# Reading a nanobody interface on an AraC/XylS-type domain

The surface this nanobody covers is made of several helices and the short loops beside them, with nonpolar side chains set among charged and polar ones. It belongs to an HTH araC/xylS-type domain-containing protein from Hyphomicrobiales. All structures and outcomes here are computed by prediction, and none is measured.

Target: MIEQASAGTSLQAARRLIEANVPEPDLGPEFLCQRLGMSRAKLYRLFEPIGGVGAYIQQRRLTRAYHALTDPAQAHLYVGIIATRCGFGSASVFSRAFRQAFGLSPTDLRATHHHPDADNTNHADDNAFTSMRRQLLGMGAGRG

Starting nanobody: EVQLVESGGGLVQAGGSLRLSCVASGITISNFGMAWYRQPPGNERDWVATINIYGTYYADSVKGRFTVSRDNAKNTLYLQMNSLEPEDTATYYCWDVWTQIWGQGTLVTVSS

The two are predicted to dock like this:
């Protein structure tokens, strides 16, 4: 039948829906099941290869936050406002998740980005962070 | 430069075991997940297993025979493969869910 082609198409549809709704605090398994017309069991199985739907949603939220924190047009926004705009319900949850993902706090990233040489910055592995940043920002061709 | 490098592949008899390793350099293995995929000769790449901080996930064809694990101190992902069958013959790749970077692959051949 068409289920394997549908599964690939279904995953892409789910990923697009997540991306369009990152700011929504209600984004989650129930939201996705209702909009996509699928059961929770099917949704969970669909996301197993990429580590689960919850982890994927958090990855997309953190990527948007990274972009916002490094965007000069948003330099005036409090970190907590950026967290809320990316769908996080708590600044402390956001900061821990962000540090776990990127190796530095949201505040440190902003300071490093605006004054990388003048501030007392963490230079422990600039090459690794730069490479990860490019990949997370979706810059360029897929697998190189 | 960011790399994922697999090793541990080789020729093994059916029923045997192998342990694959994937060493990350230039990045820290992500908490959002690392995965193993395999590409049998002449076929599409198939998902095998995924591990993140929440747990492990396996394709039905390998459940109970394969175990994925990670050692964060060594920045290394592992795949323990037991009770190997000729159908497990493939090039095995590691993949980082967060960065979407692929390794170069390690060949596993299971002879009958």
């Amino acid at each position: 039948m068409i289920e394997q082609a549908s599964a690939g198409t279904s995953l892409q549809a789910a990923r697009r829906l997540i991306e369009a709704n990152v700011p929504e605090p209600d984004l989650g398994p129930e939201f996705l099941c209702q909009r996509l017309g699928m059961s929770r069991a099917k949704l969970y199985r669909l996301f197993e290869p990429i580590g689960g739907v919850g982890a994927y949603i958090q990855q997309r939220r953190l990527t948007r936050a990274y972009h916002a924190l490094t965007d000069p047009a948003q330099a005036h926004l409090y970190v907590g406002i950026i967290a809320t705009r990316c769908g996080f319900g708590s600044a402390s949850v956001f900061s821990r998740a962000f540090r776990q993902a990127f190796g530095l706090s949201p505040t440190d990233l902003r300071a490093t980005h605006h004054h990388p040489d003048a501030d007392n910055t963490n230079h422990a592995d600039d090459n690794a962070f730069t490479s990860m940043r490019r990949q997370l920002l979706g810059m360029g061709a897929g697998r190189g | 430069e960011v790399q994922l490098v697999e090793s541990g592949g080789g020729l093994v008899q059916a029923g045997g075991s192998l342990r694959l390793s994937c060493v990350a350099s230039g990045i820290t293995i992500s908490n959002f997940g690392m995965a193993w995929y395999r590409q049998p000769p002449g076929n599409e790449r198939d998902w095998v297993a995924t591990i993140n901080i929440y747990g492990t996930y396996y394709a039905d064809s390998v459940k109970g025979r394969f175990t994925v694990s990670r050692d964060n101190a060594k920045n290394t992902l592992y795949l323990q493969m037991n009770s190997l069958e000729p159908e497990d013959t493939a090039t095995y790749y590691c993949w980082d869910v967060w960065t979407q970077i692929w390794g170069q692959g390690t060949l596993v051949t299971v002879s009958s």

Residues are numbered sequentially along each chain, without an antibody numbering scheme. Each mutant is built on and compared with the baseline, the best design so far.

## 1. I27V and T99V

Q: Do I27V and T99V together strengthen binding?

A: No, predicted binding gets much weaker. In CDR3, T99 rests against target Q135, and valine gives up that contact as the pose shifts. CDR1 position 27 has no stable contact either way. This pair alone cannot tell us which substitution is responsible.

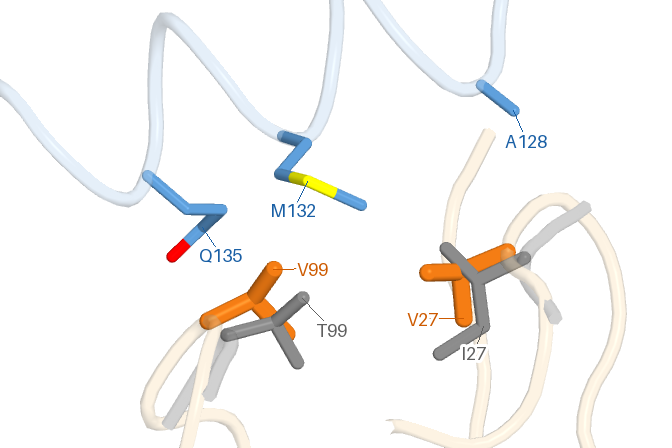
I27V and T99V near target A128, M132 and Q135, with old side chains gray, new ones orange and target residues blue. Here and below, any dashes link polar atoms that lie close in one sampled model; the description keeps to bonds found in a majority of the models.

## 2. Q100E

Q: If we swap in Q100E, does the binder hold on any differently?

A: Yes, it is predicted to hold on better. This CDR3 glutamine only grazes target R15, and the glutamate has no lasting contact in the shifted pose. Attraction to the arginine is plausible, though the contacts don't establish it. Q100E joins the baseline.

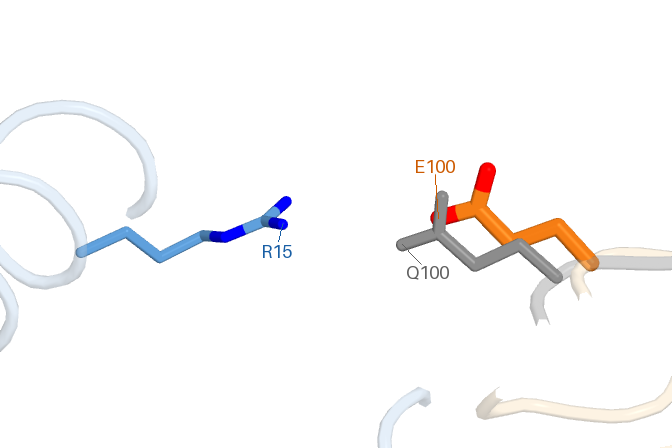
Q100E with target R15.

## 3. I27V

Q: After I27V alone, how well does this binder bind?

A: Probably about as well as before. I27 now brushes target L137, and losing that touch as the pose moves seems to cost little. This casts suspicion on T99V in mutant 1, although the baseline differs. I27 stays.

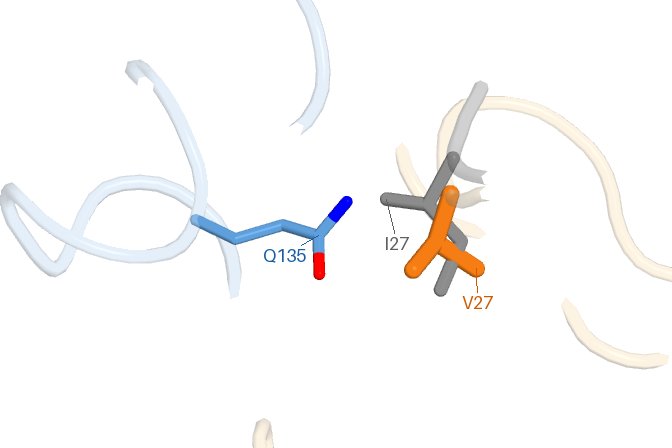
I27V near target Q135, with the old binder laid onto the new pose.

## 4. A35I and N52S

Q: Do A35I and N52S tend to improve or spoil binding?

A: They spoil it badly in the prediction, leaving no reliable pose. In the baseline, CDR1's A35 just reaches target P49, and CDR2's N52 hydrogen-bonds to the backbone of target G51. Isoleucine may crowd that loop, or serine may fall short of it.

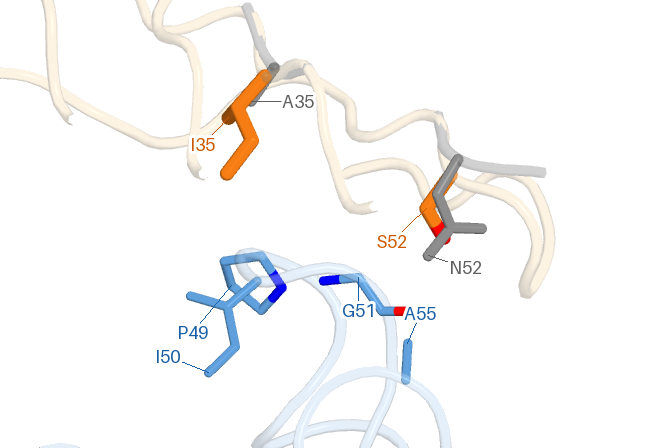
A35I and N52S laid onto the earlier pose, near target P49, I50, G51 and A55.

## 5. T28F

Q: Were the binder to carry T28F, how would it fare?

A: Likely better than the baseline. This CDR1 position trades a light touch on target L137 for one on M132, and the pose shifts. Binder I27 now packs against M132, F32 moves from target A101 to A55, and W98 gains a hydrogen bond to target T63, while N31 loses one to the target's Q100 backbone. The benefit may come from this resettling more than from the ring itself. T28F is carried forward.

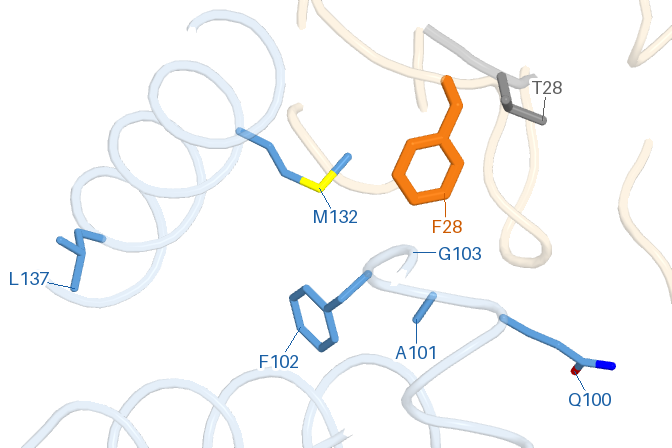
T28F near target A101, F102, M132 and L137.

## 6. F28N

Q: Does F28N strengthen binding?

A: No, predicted binding stays about the same. Asparagine drops the faint contact with target M132, as I27 also lets go of it, and binder F32 leaves target A55 and Q58 for A101. An aromatic ring appears dispensable in this setting, but the baseline keeps F28.

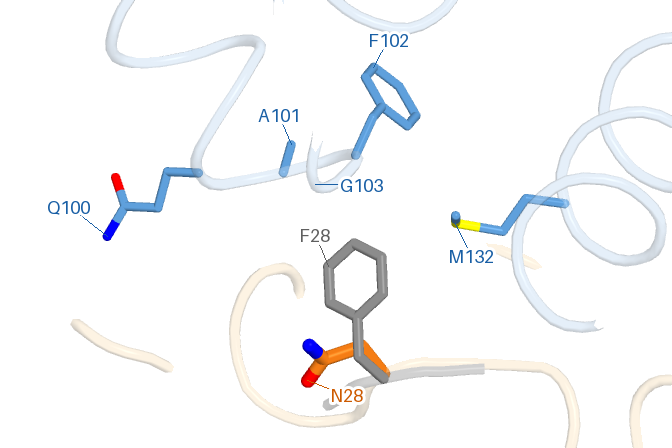
F28N near target A101, F102 and M132.

## 7. V97W and W98H

Q: With V97W and W98H swapped in, does the binder hold on any differently?

A: Yes, it is predicted to lose much of its hold, and no convincing pose emerges. In the baseline's CDR3, V97 sits against target I50, while W98 spans Q59, A101, F102 and L136 and hydrogen-bonds to T63. Tryptophan may be too big for the first site, or histidine too small and polar for the second.

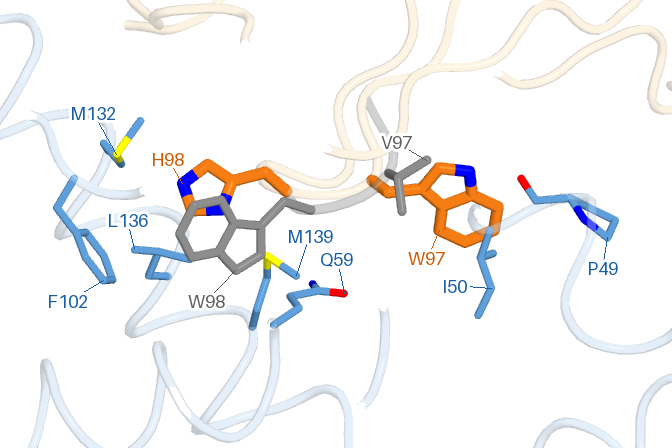
V97W and W98H laid onto the earlier pose, near target I50, Q59, F102 and L136.

## 8. Y57R

Q: After Y57R, how well does this binder bind?

A: Probably far less well. CDR2's Y57 lies against target E48 and G51. Arginine keeps both contacts and adds a hydrogen bond to the G51 backbone, while CDR1 exchanges several partners. The contacts don't readily explain the drop, but a flat ring may fit here better than a flexible, charged chain.

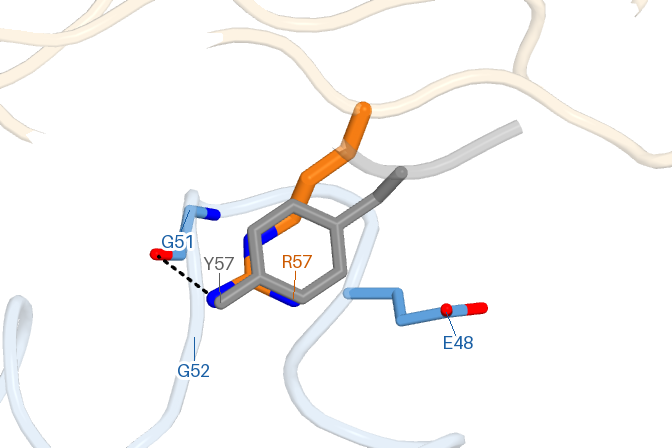
Y57R with target E48, G51 and G52.

## 9. T50M

Q: Does T50M tend to improve or spoil binding?

A: It is predicted to spoil it severely, with no dependable pose. CDR2's T50 nestles against target P49 and hydrogen-bonds to its backbone. Methionine is longer and lacks the hydroxyl, so it probably sacrifices both the fit and the bond.

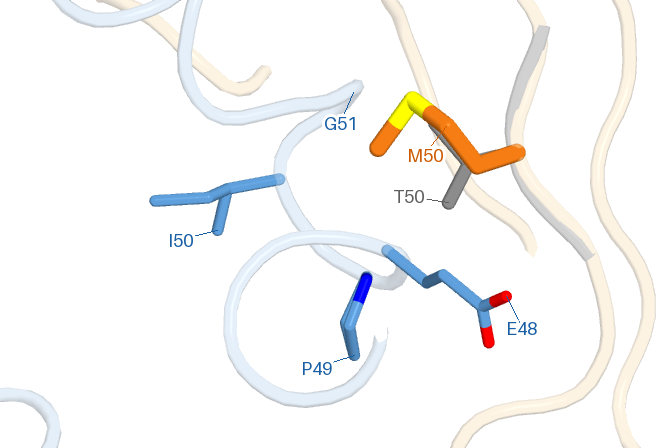
T50M laid onto the earlier pose, near target E48, P49, I50 and G51.

## 10. I27V and S30G

Q: Were the binder to carry I27V and S30G, how would it fare?

A: Likely better than the baseline. Position 27 loses its packing on target M132, and position 30 has no stable contact before or after. As the pose shifts, binder N31 hydrogen-bonds to the target's A101 backbone and F32 leaves A55 and Q58 for A101 and F102, although W98 loses A101. Glycine may let CDR1 bend differently, but it is never tested alone. Both substitutions enter the baseline.

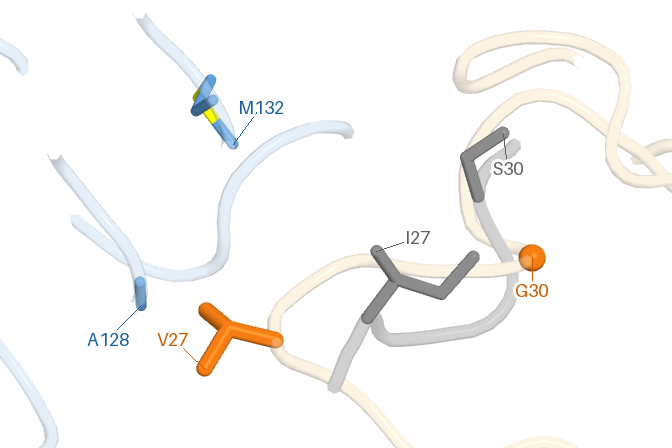
I27V and S30G near target A128 and M132.

## 11. Y58E

Q: Does Y58E strengthen binding?

A: No, predicted binding hardly changes. CDR2's Y58 only skims target E48, and glutamate makes no persistent contact. The position seems peripheral enough to accept a charge. The baseline keeps Y58.

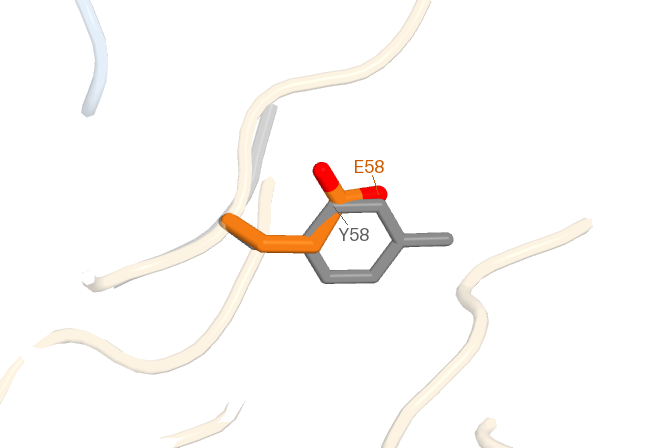
Y58E, with no target residue close enough to draw.

## 12. N52V

Q: If we swap in N52V, does the binder hold on any differently?

A: Yes, its predicted hold is far weaker. Valine touches target G51 but cannot replace asparagine's hydrogen bond to that backbone. In the shifted pose, binder Y57 loses its own bond to G51 and F28 leaves target F102, though W98 picks up L136. The loop seems to need a polar partner here.

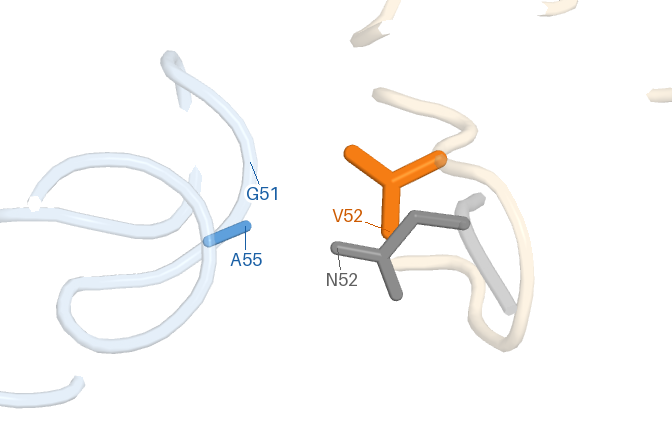
N52V with target G51 and A55.

## 13. Y57N

Q: After Y57N, how well does this binder bind?

A: Probably much less well. Y57 now both packs against target E48 and G51 and hydrogen-bonds to the G51 backbone. Asparagine scarcely reaches either residue, and the pose moves. Together with Y57R, this suggests that the ring's broad face matters.

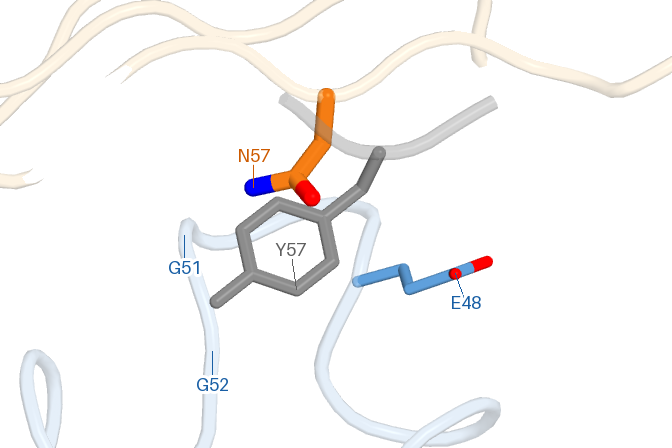
Y57N with target E48, G51 and G52.

## 14. F32P

Q: Does F32P tend to improve or spoil binding?

A: It spoils predicted binding heavily, and no trustworthy pose remains. CDR1's F32 fills a largely nonpolar patch formed by target Q59, L62, A101 and F102. Proline likely leaves that space unfilled and may distort the loop.

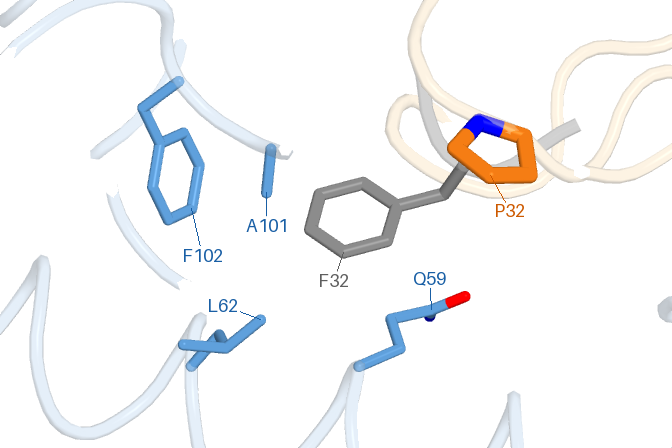
F32P laid onto the earlier pose, near target Q59, L62, A101 and F102.

## 15. N52R

Q: Were the binder to carry N52R, how would it fare?

A: Likely far worse than the baseline, with no well-defined pose. Arginine can donate hydrogen bonds, but is probably too long to reproduce N52's bond to the target's G51 backbone. Alongside N52V, this suggests that size and polarity both count.

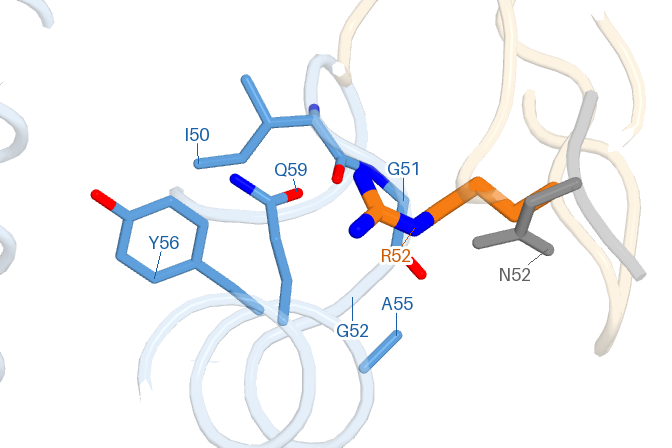
N52R laid onto the earlier pose, near target I50, G51, A55 and Q59.

## 16. F28T and T99R

Q: Do F28T and T99R together strengthen binding?

A: No, predicted binding gets much weaker. In this baseline F28 lies against target Y66 and F102, which threonine does not reach. Position 99 has no stable contact with either side chain. The pose shifts, breaking the hydrogen bonds from binder N31 to target A101 and from W98 to T63. Either substitution could be responsible.

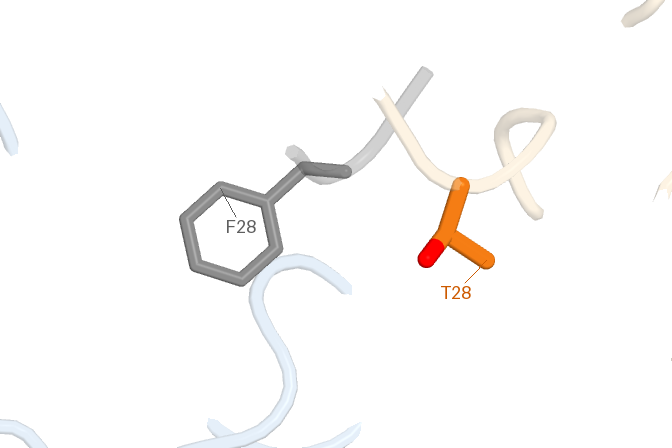
F28T, with the old binder laid onto the new pose and no target residue close enough to draw.

## 17. T99P

Q: If we swap in T99P, does the binder hold on any differently?

A: Not really; the prediction is much as before. Neither side chain keeps a contact with the target. As the pose shifts, binder W98 loses its hydrogen bond to target T63 while F32 comes to rest against that residue, perhaps compensating. T99 stays.

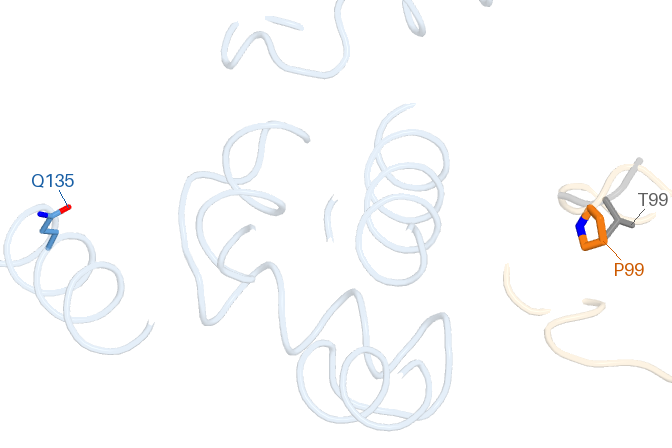
T99P near target Q135.

## What this target wants

The best design is mutant 10, carrying I27V, T28F, S30G and Q100E. It has a confidently modelled interface and is predicted to bind far better than the start.

Final nanobody: EVQLVESGGGLVQAGGSLRLSCVASGVFIGNFGMAWYRQPPGNERDWVATINIYGTYYADSVKGRFTVSRDNAKNTLYLQMNSLEPEDTATYYCWDVWTEIWGQGTLVTVSS

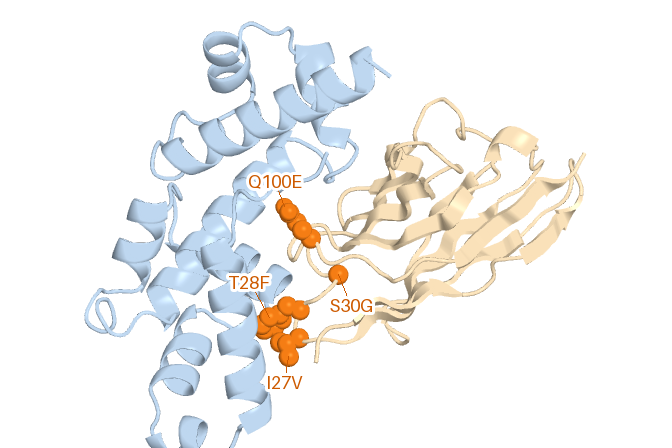
The final complex, with the target pale blue, the binder pale orange and side chains that differ from the start as orange spheres.

Along the target's E48 to G51 stretch, the predictions favor short polar side chains that reach the backbone: binder T50 for P49 and N52 for G51. Next to them they favor Y57's aromatic ring. Binder W47, W95 and V97 add nonpolar packing here, though none is tested alone.

On the helical patch around target Q59, L62, A101 and F102, the predictions favor large aromatics at binder positions 32 and 98, with the evidence for W98 coming from a paired change. F28 extends this cover to target Y66, although asparagine does about as well in an earlier baseline, and N31 bonds to the A101 backbone. Acidic side chains meet the target's arginines: in the final model, binder E100 forms a salt bridge with R15, and D60 with R45.

The predictions argue against methionine at binder position 50, valine or arginine at 52, arginine or asparagine at 57, and proline at 32. Positions 27 and 58 look more forgiving. Position 99 calls for care, since it tolerates proline but features in two pairs with much weaker predicted binding.